Mutating a nanobody against a bacterial peptidoglycan binding-like domain

The target is a bacterial peptidoglycan binding-like domain-containing protein, possibly just one domain of it.

Target sequence: MSNNSEIKCLQTFLKSQGVDIYPEGFVTGYFGSLTRSAVIRFQEKYRVEILAPLGLFSGTGVVGPATRIKINFFLSDG

Starting nanobody, numbered sequentially along the chain: QVKLQQSGGGLVQPGGSLRLSCAASESVSRPNIMGWYRQAPGNQRELVATITSGGSAYYADSVKGRFTISRDNAKNTVYLQMNNLEPGDTAVYYCNLEVPRRGFLLEEYWGQGTQVTVSS

This is the structural model for those sequences.
Amino acid sequence: MSNNSEIKCLQTFLKSQGVDIYPEGFVTGYFGSLTRSAVIRFQEKYRVEILAPLGLFSGTGVVGPATRIKINFFLSDG
Amino acid sequence: QVKLQQSGGGLVQPGGSLRLSCAASESVSRPNIMGWYRQAPGNQRELVATITSGGSAYYADSVKGRFTISRDNAKNTVYLQMNNLEPGDTAVYYCNLEVPRRGFLLEEYWGQGTQVTVSS
């Protein structure tokens, strides 16, 4: 369940970013196609910070280091 | 520790209306989701409606068009306006706050529950 709890946190965060990012809004703890699509939309909204440094135009759907940094930026405000 | 204090609820006839309120004991500036879940006897707790700190709302299919969720971030309060109530809406309604944080951790808070009974 610990990997499921990280995925629930990701899904809750993506849901918090609005219907444009995660219209389905399911928080399941399992990384499926809907979650992947939401990650892609998030990466493309923040293309300058996430994708451009990697030389990419399109979202990957993979929560790698650049994506984690951007997410953690949103989660670090007190 | 954030505490969620619920108010509202009660007994209404079919077709009636109720408004539930839930106030958080402190503000949360990070992205978060507040919402309402309900549980009838013998059933699992089910999502009714959620609203993000940015104002995006999600509804269970069974309540769309009848229930409206809203949020006042200045008062740290979420509201559920329930119209055209049906006997099937009878349940204990729980307020929920979910706050993702660094390290991919999720803080979850629940209210005490408020009974809603729809009966003639």

All structures and binding effects here are computer predictions, not measurements.

Q: What happens when the starting nanobody receives S29->L in CDR1, with R102->G and G103->A in CDR3?

A: Predicted affinity is much lower. R102 originally rests against the target's L75 and S76, G103 skims its E6 and N72, and position 29 has no lasting contact. The variant cannot be placed reliably. Losing arginine's long side chain or glycine's backbone freedom could each unsettle CDR3.

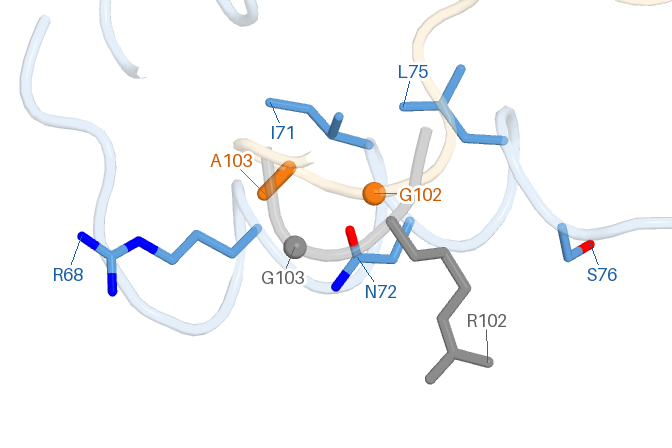
R102->G and G103->A near target N72, L75 and S76, with old side chains gray, new ones orange and target residues blue. Each close-up shows one of several predicted models, with close polar atoms joined by dashes; the text goes by what most predictions agree on, which may be fewer bonds.

Q: How does the starting design respond to S29->A, Y58->H in CDR2 and P100->L in CDR3?

A: These mutations are predicted to impair binding severely, leaving no dependable binding mode. Y58 lies across the target's K15, V19 and P23 to G25, and hydrogen bonds to the backbone of Y22. P100 sits against target T12, F13 and L75. Histidine may fall short of that backbone, while leucine gives up proline's rigidity.

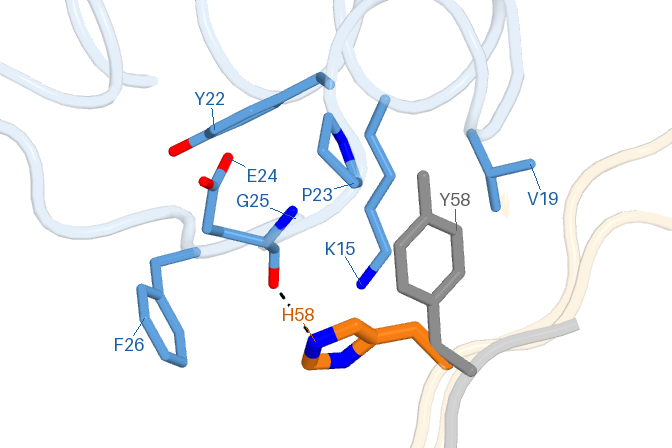
Y58->H beside target K15, V19 and Y22 to F26.

Q: What about Y58->S with E98->M in CDR3?

A: The pair is predicted to be strongly deleterious, and its position on the target is uncertain. E98 only grazes target T12, so the loss of tyrosine is the likelier cause. Serine keeps a hydroxyl but lacks the ring that carries it outward and covers the target's loop.

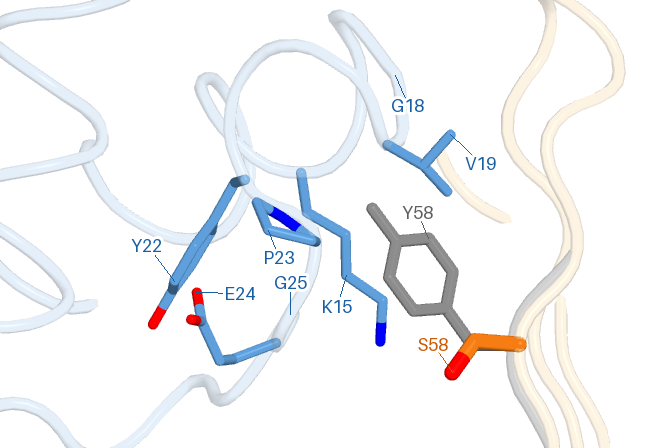
Y58->S, laid onto the earlier pose, near target K15 and Y22 to G25.

Q: Suppose Y58->N comes with L106->F in CDR3?

A: Predicted affinity decreases sharply. L106 originally nestles against K8, C9 and T12 on a target helix. The variant docks elsewhere, with N58 at target F26 and F106 at target F31, G32, S33 and R36. A smaller residue at 58 and a bulkier one at 106 may no longer fit the original site together.

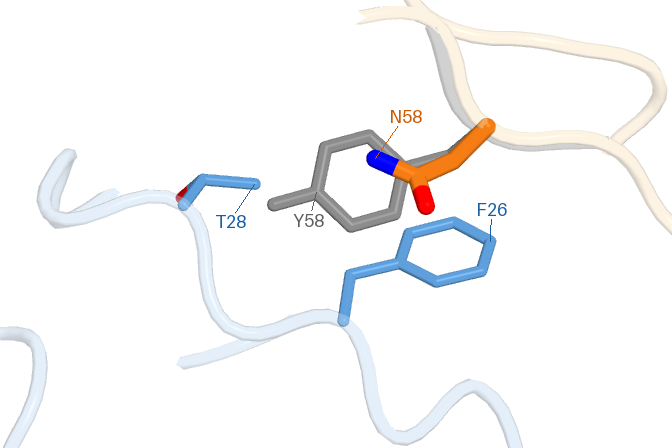
Y58->N near target F26 and T28, with the old binder laid onto the new pose.

Q: How do E98->Q and F104->N, both in CDR3, fare?

A: They are predicted to be very damaging, and no convincing complex emerges. F104 fits among the target's E6, C9, L10, R68 and I71, where helices offer a partly hydrophobic surface. A small polar amide probably suits it poorly, although the change at peripheral position 98 is not tested separately.

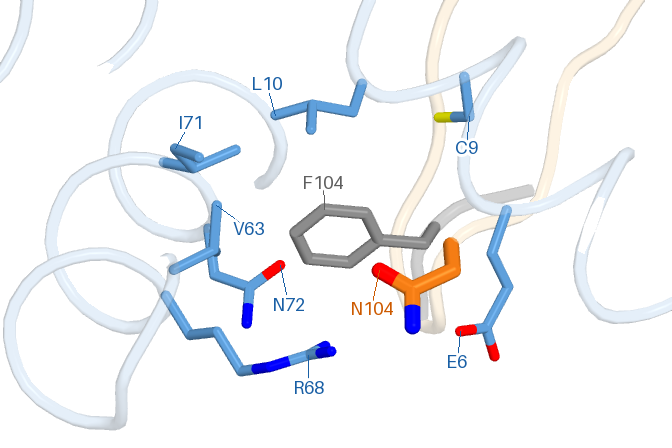
F104->N, laid onto the earlier pose, among target E6, C9, L10, R68 and I71.

Q: What follows from S29->I, E98->D and L106->D?

A: Predicted affinity is far lower, with no trustworthy placement. Of these positions, only 106 makes substantial contact in the starting design. Aspartate might seem a partner for target K8, but leucine also covers target C9 and T12, and burying a charge there could be costly.

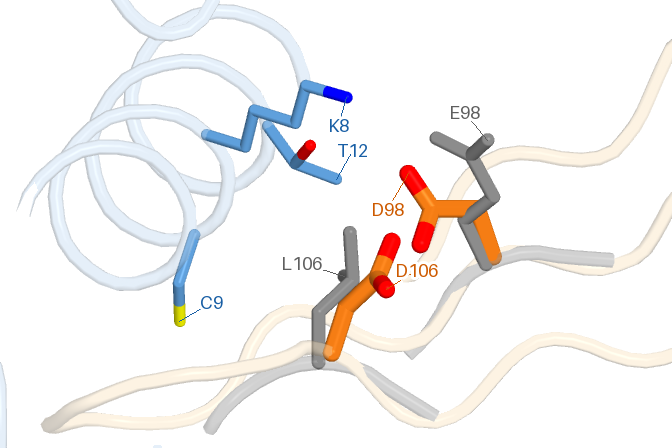
L106->D and E98->D, laid onto the earlier pose, beside target K8, C9 and T12.

Q: What is the effect of T50->S and Y58->N in CDR2, together with F104->L?

A: The combination is predicted to impair binding greatly, and the docking is unresolved. T50 hydrogen bonds to target K15, which serine could in principle also do. Removing the aromatic rings at both 58 and 104 seems the greater loss, since their replacements cover less surface.

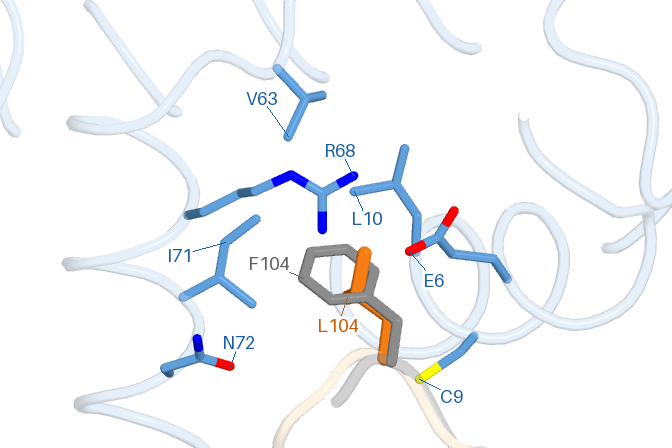
F104->L among target E6, L10, V63, R68 and I71.

Q: What do P31->D and N32->M do in CDR1?

A: Predicted affinity decreases steeply, and the nanobody finds no clear position. P31 leans on target F74, while N32 just brushes target S16. Aspartate would put a charge beside a hydrophobic ring, a plausible mismatch, though methionine may contribute. The starting design remains the best design so far.

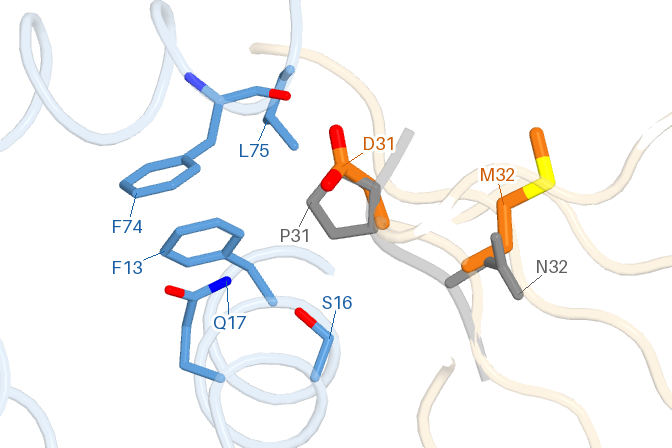
P31->D and N32->M, laid onto the earlier pose, near target F13, S16 and F74.

Q: And S29->T with P31->F?

A: Predicted affinity is higher, making this the best design so far. F31 keeps the contact with target F74 and extends to S16 and Q17, while T29 reaches target G78. The binder's R102, G103 and F104 now engage target N72, G103 through a backbone hydrogen bond. In exchange, binder R30 leaves target L75 and D77, and F104 leaves C9. The larger ring plausibly fills space between the target's helices, but either mutation could contribute.

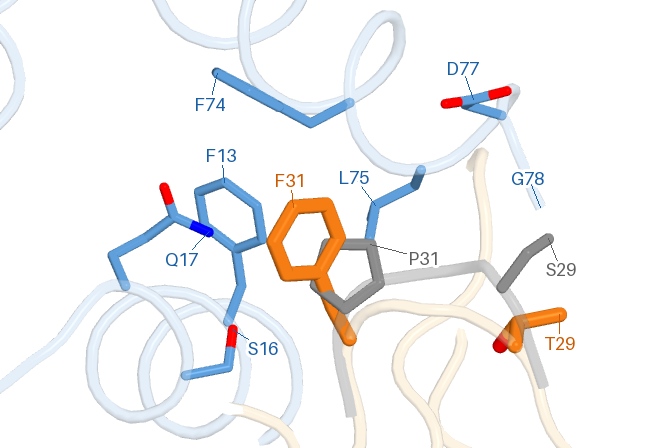
P31->F and S29->T near target S16, Q17, F74 and G78.

Q: With T29 and F31 in place, what comes of Y58->F, R102->S and L106->F?

A: They are predicted to be highly deleterious. The binding mode changes: F58 moves to target P23, E24 and F26, and F106 leaves the K8 helix for target F31 to S33. S102 has no stable partner, whereas arginine met target N72 and L75. Phenylalanine lacks the hydroxyl that probably bonds to target Y22, but this variant cannot isolate that loss.

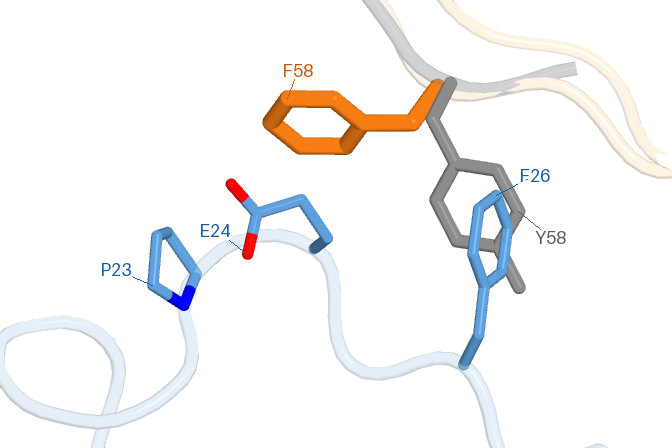
Y58->F near target P23, E24 and F26, with the old binder laid onto the new pose.

Q: What if that same design takes T29->S and, in CDR2, S56->N?

A: This is predicted to be beneficial and becomes the best design so far. S56 only skirts target G18 and V19, whereas the longer asparagine settles against V19. Restoring S29 gives up the touch on target G78. That contact therefore looks dispensable, which suggests that F31 mattered more in the earlier gain.

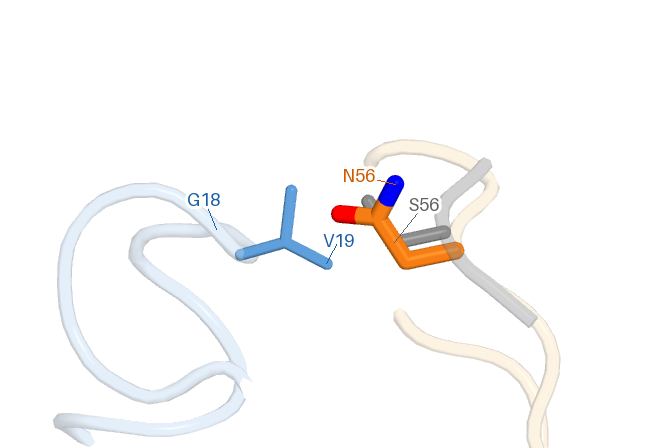
S56->N beside target G18 and V19.

Q: Keeping S29 and N56, how do F31->S and, in CDR3, L105->T perform?

A: Predicted affinity is much lower. F31 presses against target S16 and F74, but serine makes only glancing contacts in that region. Position 105 stays marginal, near target C9, and binder F104 loses target V63. The space vacated by the ring at 31 is the most apparent explanation.

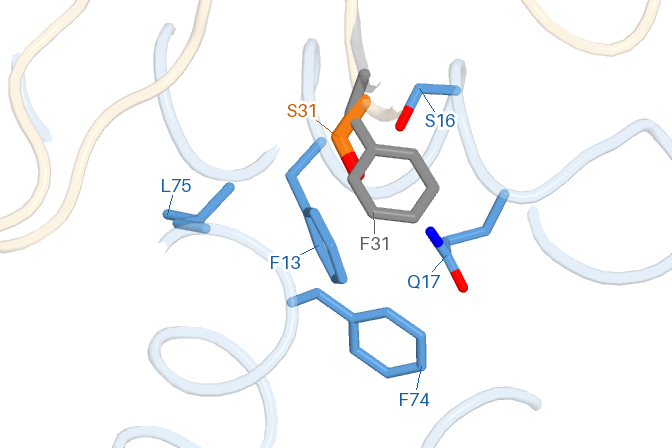
F31->S near target F13, S16, Q17, F74 and L75.

Q: What about F31->Y with T52->K in CDR2?

A: The pair is predicted to be severely damaging. Y31 retains target S16 and F74 and adds L75, so its contacts show no obvious defect. Position 52 trades target K15 for G18 while keeping S16. A long, positive lysine may be unwelcome so close to the target's own lysine.

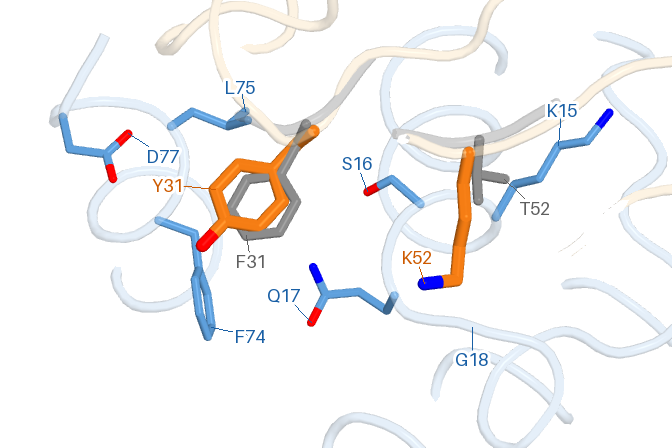
F31->Y and T52->K near target K15, S16, G18 and F74.

Q: How does the best design so far respond to N32->S, E98->L and L105->R?

A: Predicted affinity increases, and these mutations are carried forward. S32 loses a faint contact with target S16. Position 98 still grazes target T12 and V27, and position 105 still grazes C9. Binder F31 gains target F13, but the contacts do little to explain the gain or assign it to one mutation.

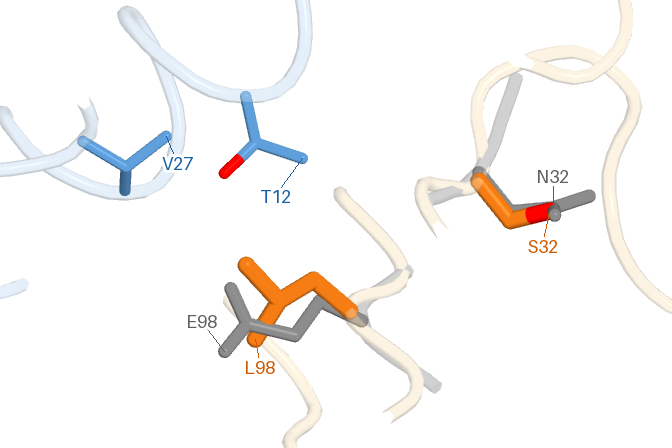
E98->L and N32->S, with target T12 and V27.

Q: From this new design, what do N56->F and F104->I bring?

A: They are predicted to impair binding heavily. F104 spans target M1, E6, L10, V63, R68, I71 and N72, while isoleucine keeps only R68. F56 loses asparagine's contact with target V19. The nanobody shifts, pulling its T50 and Y58 off target K15 and its I33 off S16. Hydrophobicity alone seems insufficient at 104, though F56 may share responsibility.

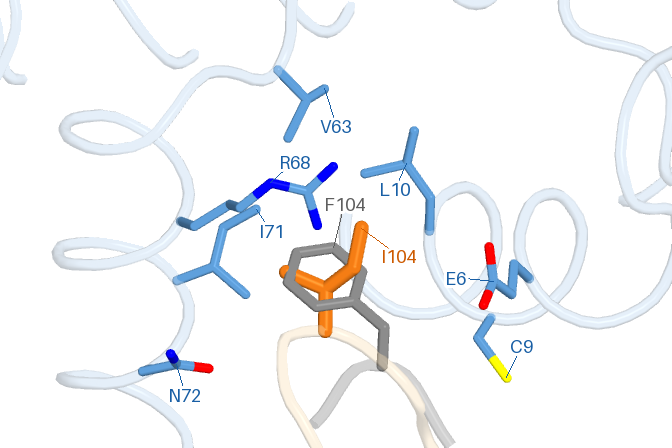
F104->I among target E6, L10, V63, R68, I71 and N72.

Q: What happens when F31->Y is paired with L98->S?

A: The variant is predicted to be neutral, so the best design so far is unchanged. Y31 preserves phenylalanine's contacts with target F13, S16, F74 and L75 and adds G78. S98 loses a light touch on target V27, and binder F104 loses M1. Either ring appears acceptable at 31, which points to T52->K as the earlier problem, albeit in a different background.

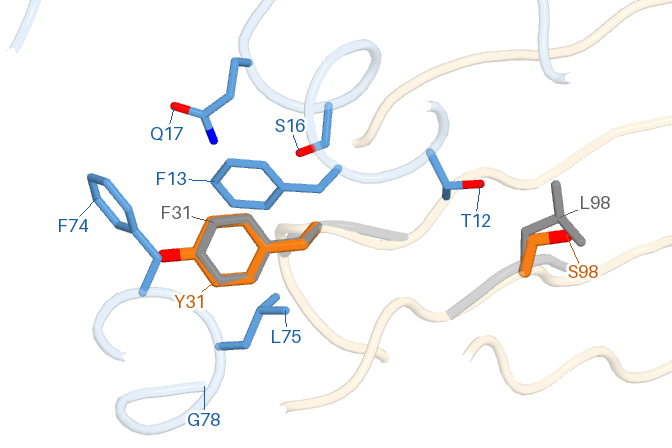
F31->Y and L98->S near target T12, F13, S16, F74 and L75.

Q: And I33->L in CDR1 with R105->N?

A: Predicted affinity is lower. I33 sits against target T12, K15 and S16, but leucine keeps only K15. Binder T50 and Y58 lose their hydrogen bonds, and Y58 trades target K15 for F26. Position 105 still just skims target C9. Isoleucine's branching near the backbone may hold this region in register, although the two mutations are not separated.

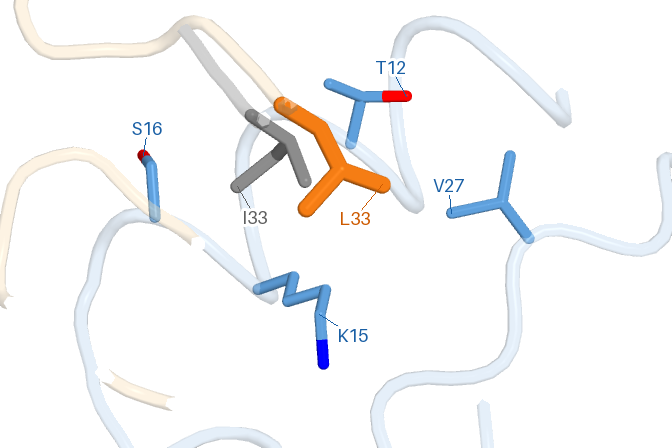
I33->L beside target T12, K15, S16 and V27.

The best design overall carries P31->F, N32->S, S56->N, E98->L and L105->R. Its predicted affinity is far higher than that of the starting nanobody, and its interface is modelled with confidence.

Final sequence: QVKLQQSGGGLVQPGGSLRLSCAASESVSRFSIMGWYRQAPGNQRELVATITSGGNAYYADSVKGRFTISRDNAKNTVYLQMNNLEPGDTAVYYCNLLVPRRGFRLEEYWGQGTQVTVSS

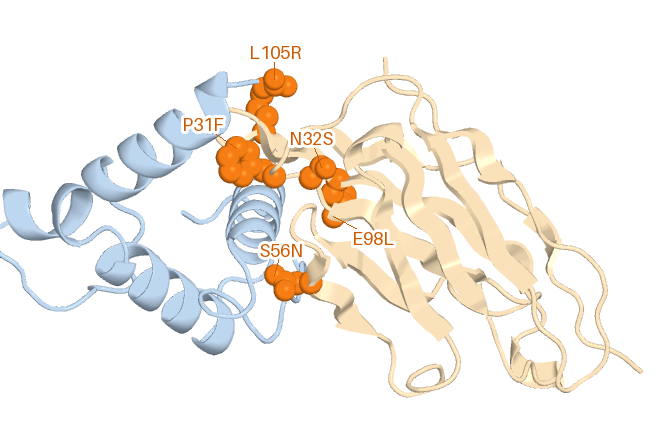
The final complex, with the target pale blue, the binder pale orange and side chains that differ from the start as orange spheres.

What does this target want from a binder? The predictions favor well-placed aromatic rings: phenylalanine or tyrosine at 31 against target F13, S16, F74 and L75, phenylalanine at 104 among target L10, V63, R68 and I71, and tyrosine at 58, covering target K15, E24 and G25 and bonding to the Y22 backbone.

Around these, they favor binder I33, P100 and L106 as nonpolar cover for the helix bearing target T12. In CDR2, T50 hydrogen bonds to target K15, compact T52 lies beside that lysine, and N56 reaches target V19. In CDR3, long R102 and the backbone of G103 engage target N72. Positions 29, 32, 98 and 105 make little contact and appear more open to variation.

The predictions argue against shrinking the aromatic side chains, putting aspartate at 31 or 106, lysine at 52 or phenylalanine at 106, and assuming that leucine can stand in for isoleucine at 33. Because every variant combines mutations, these preferences remain inferences.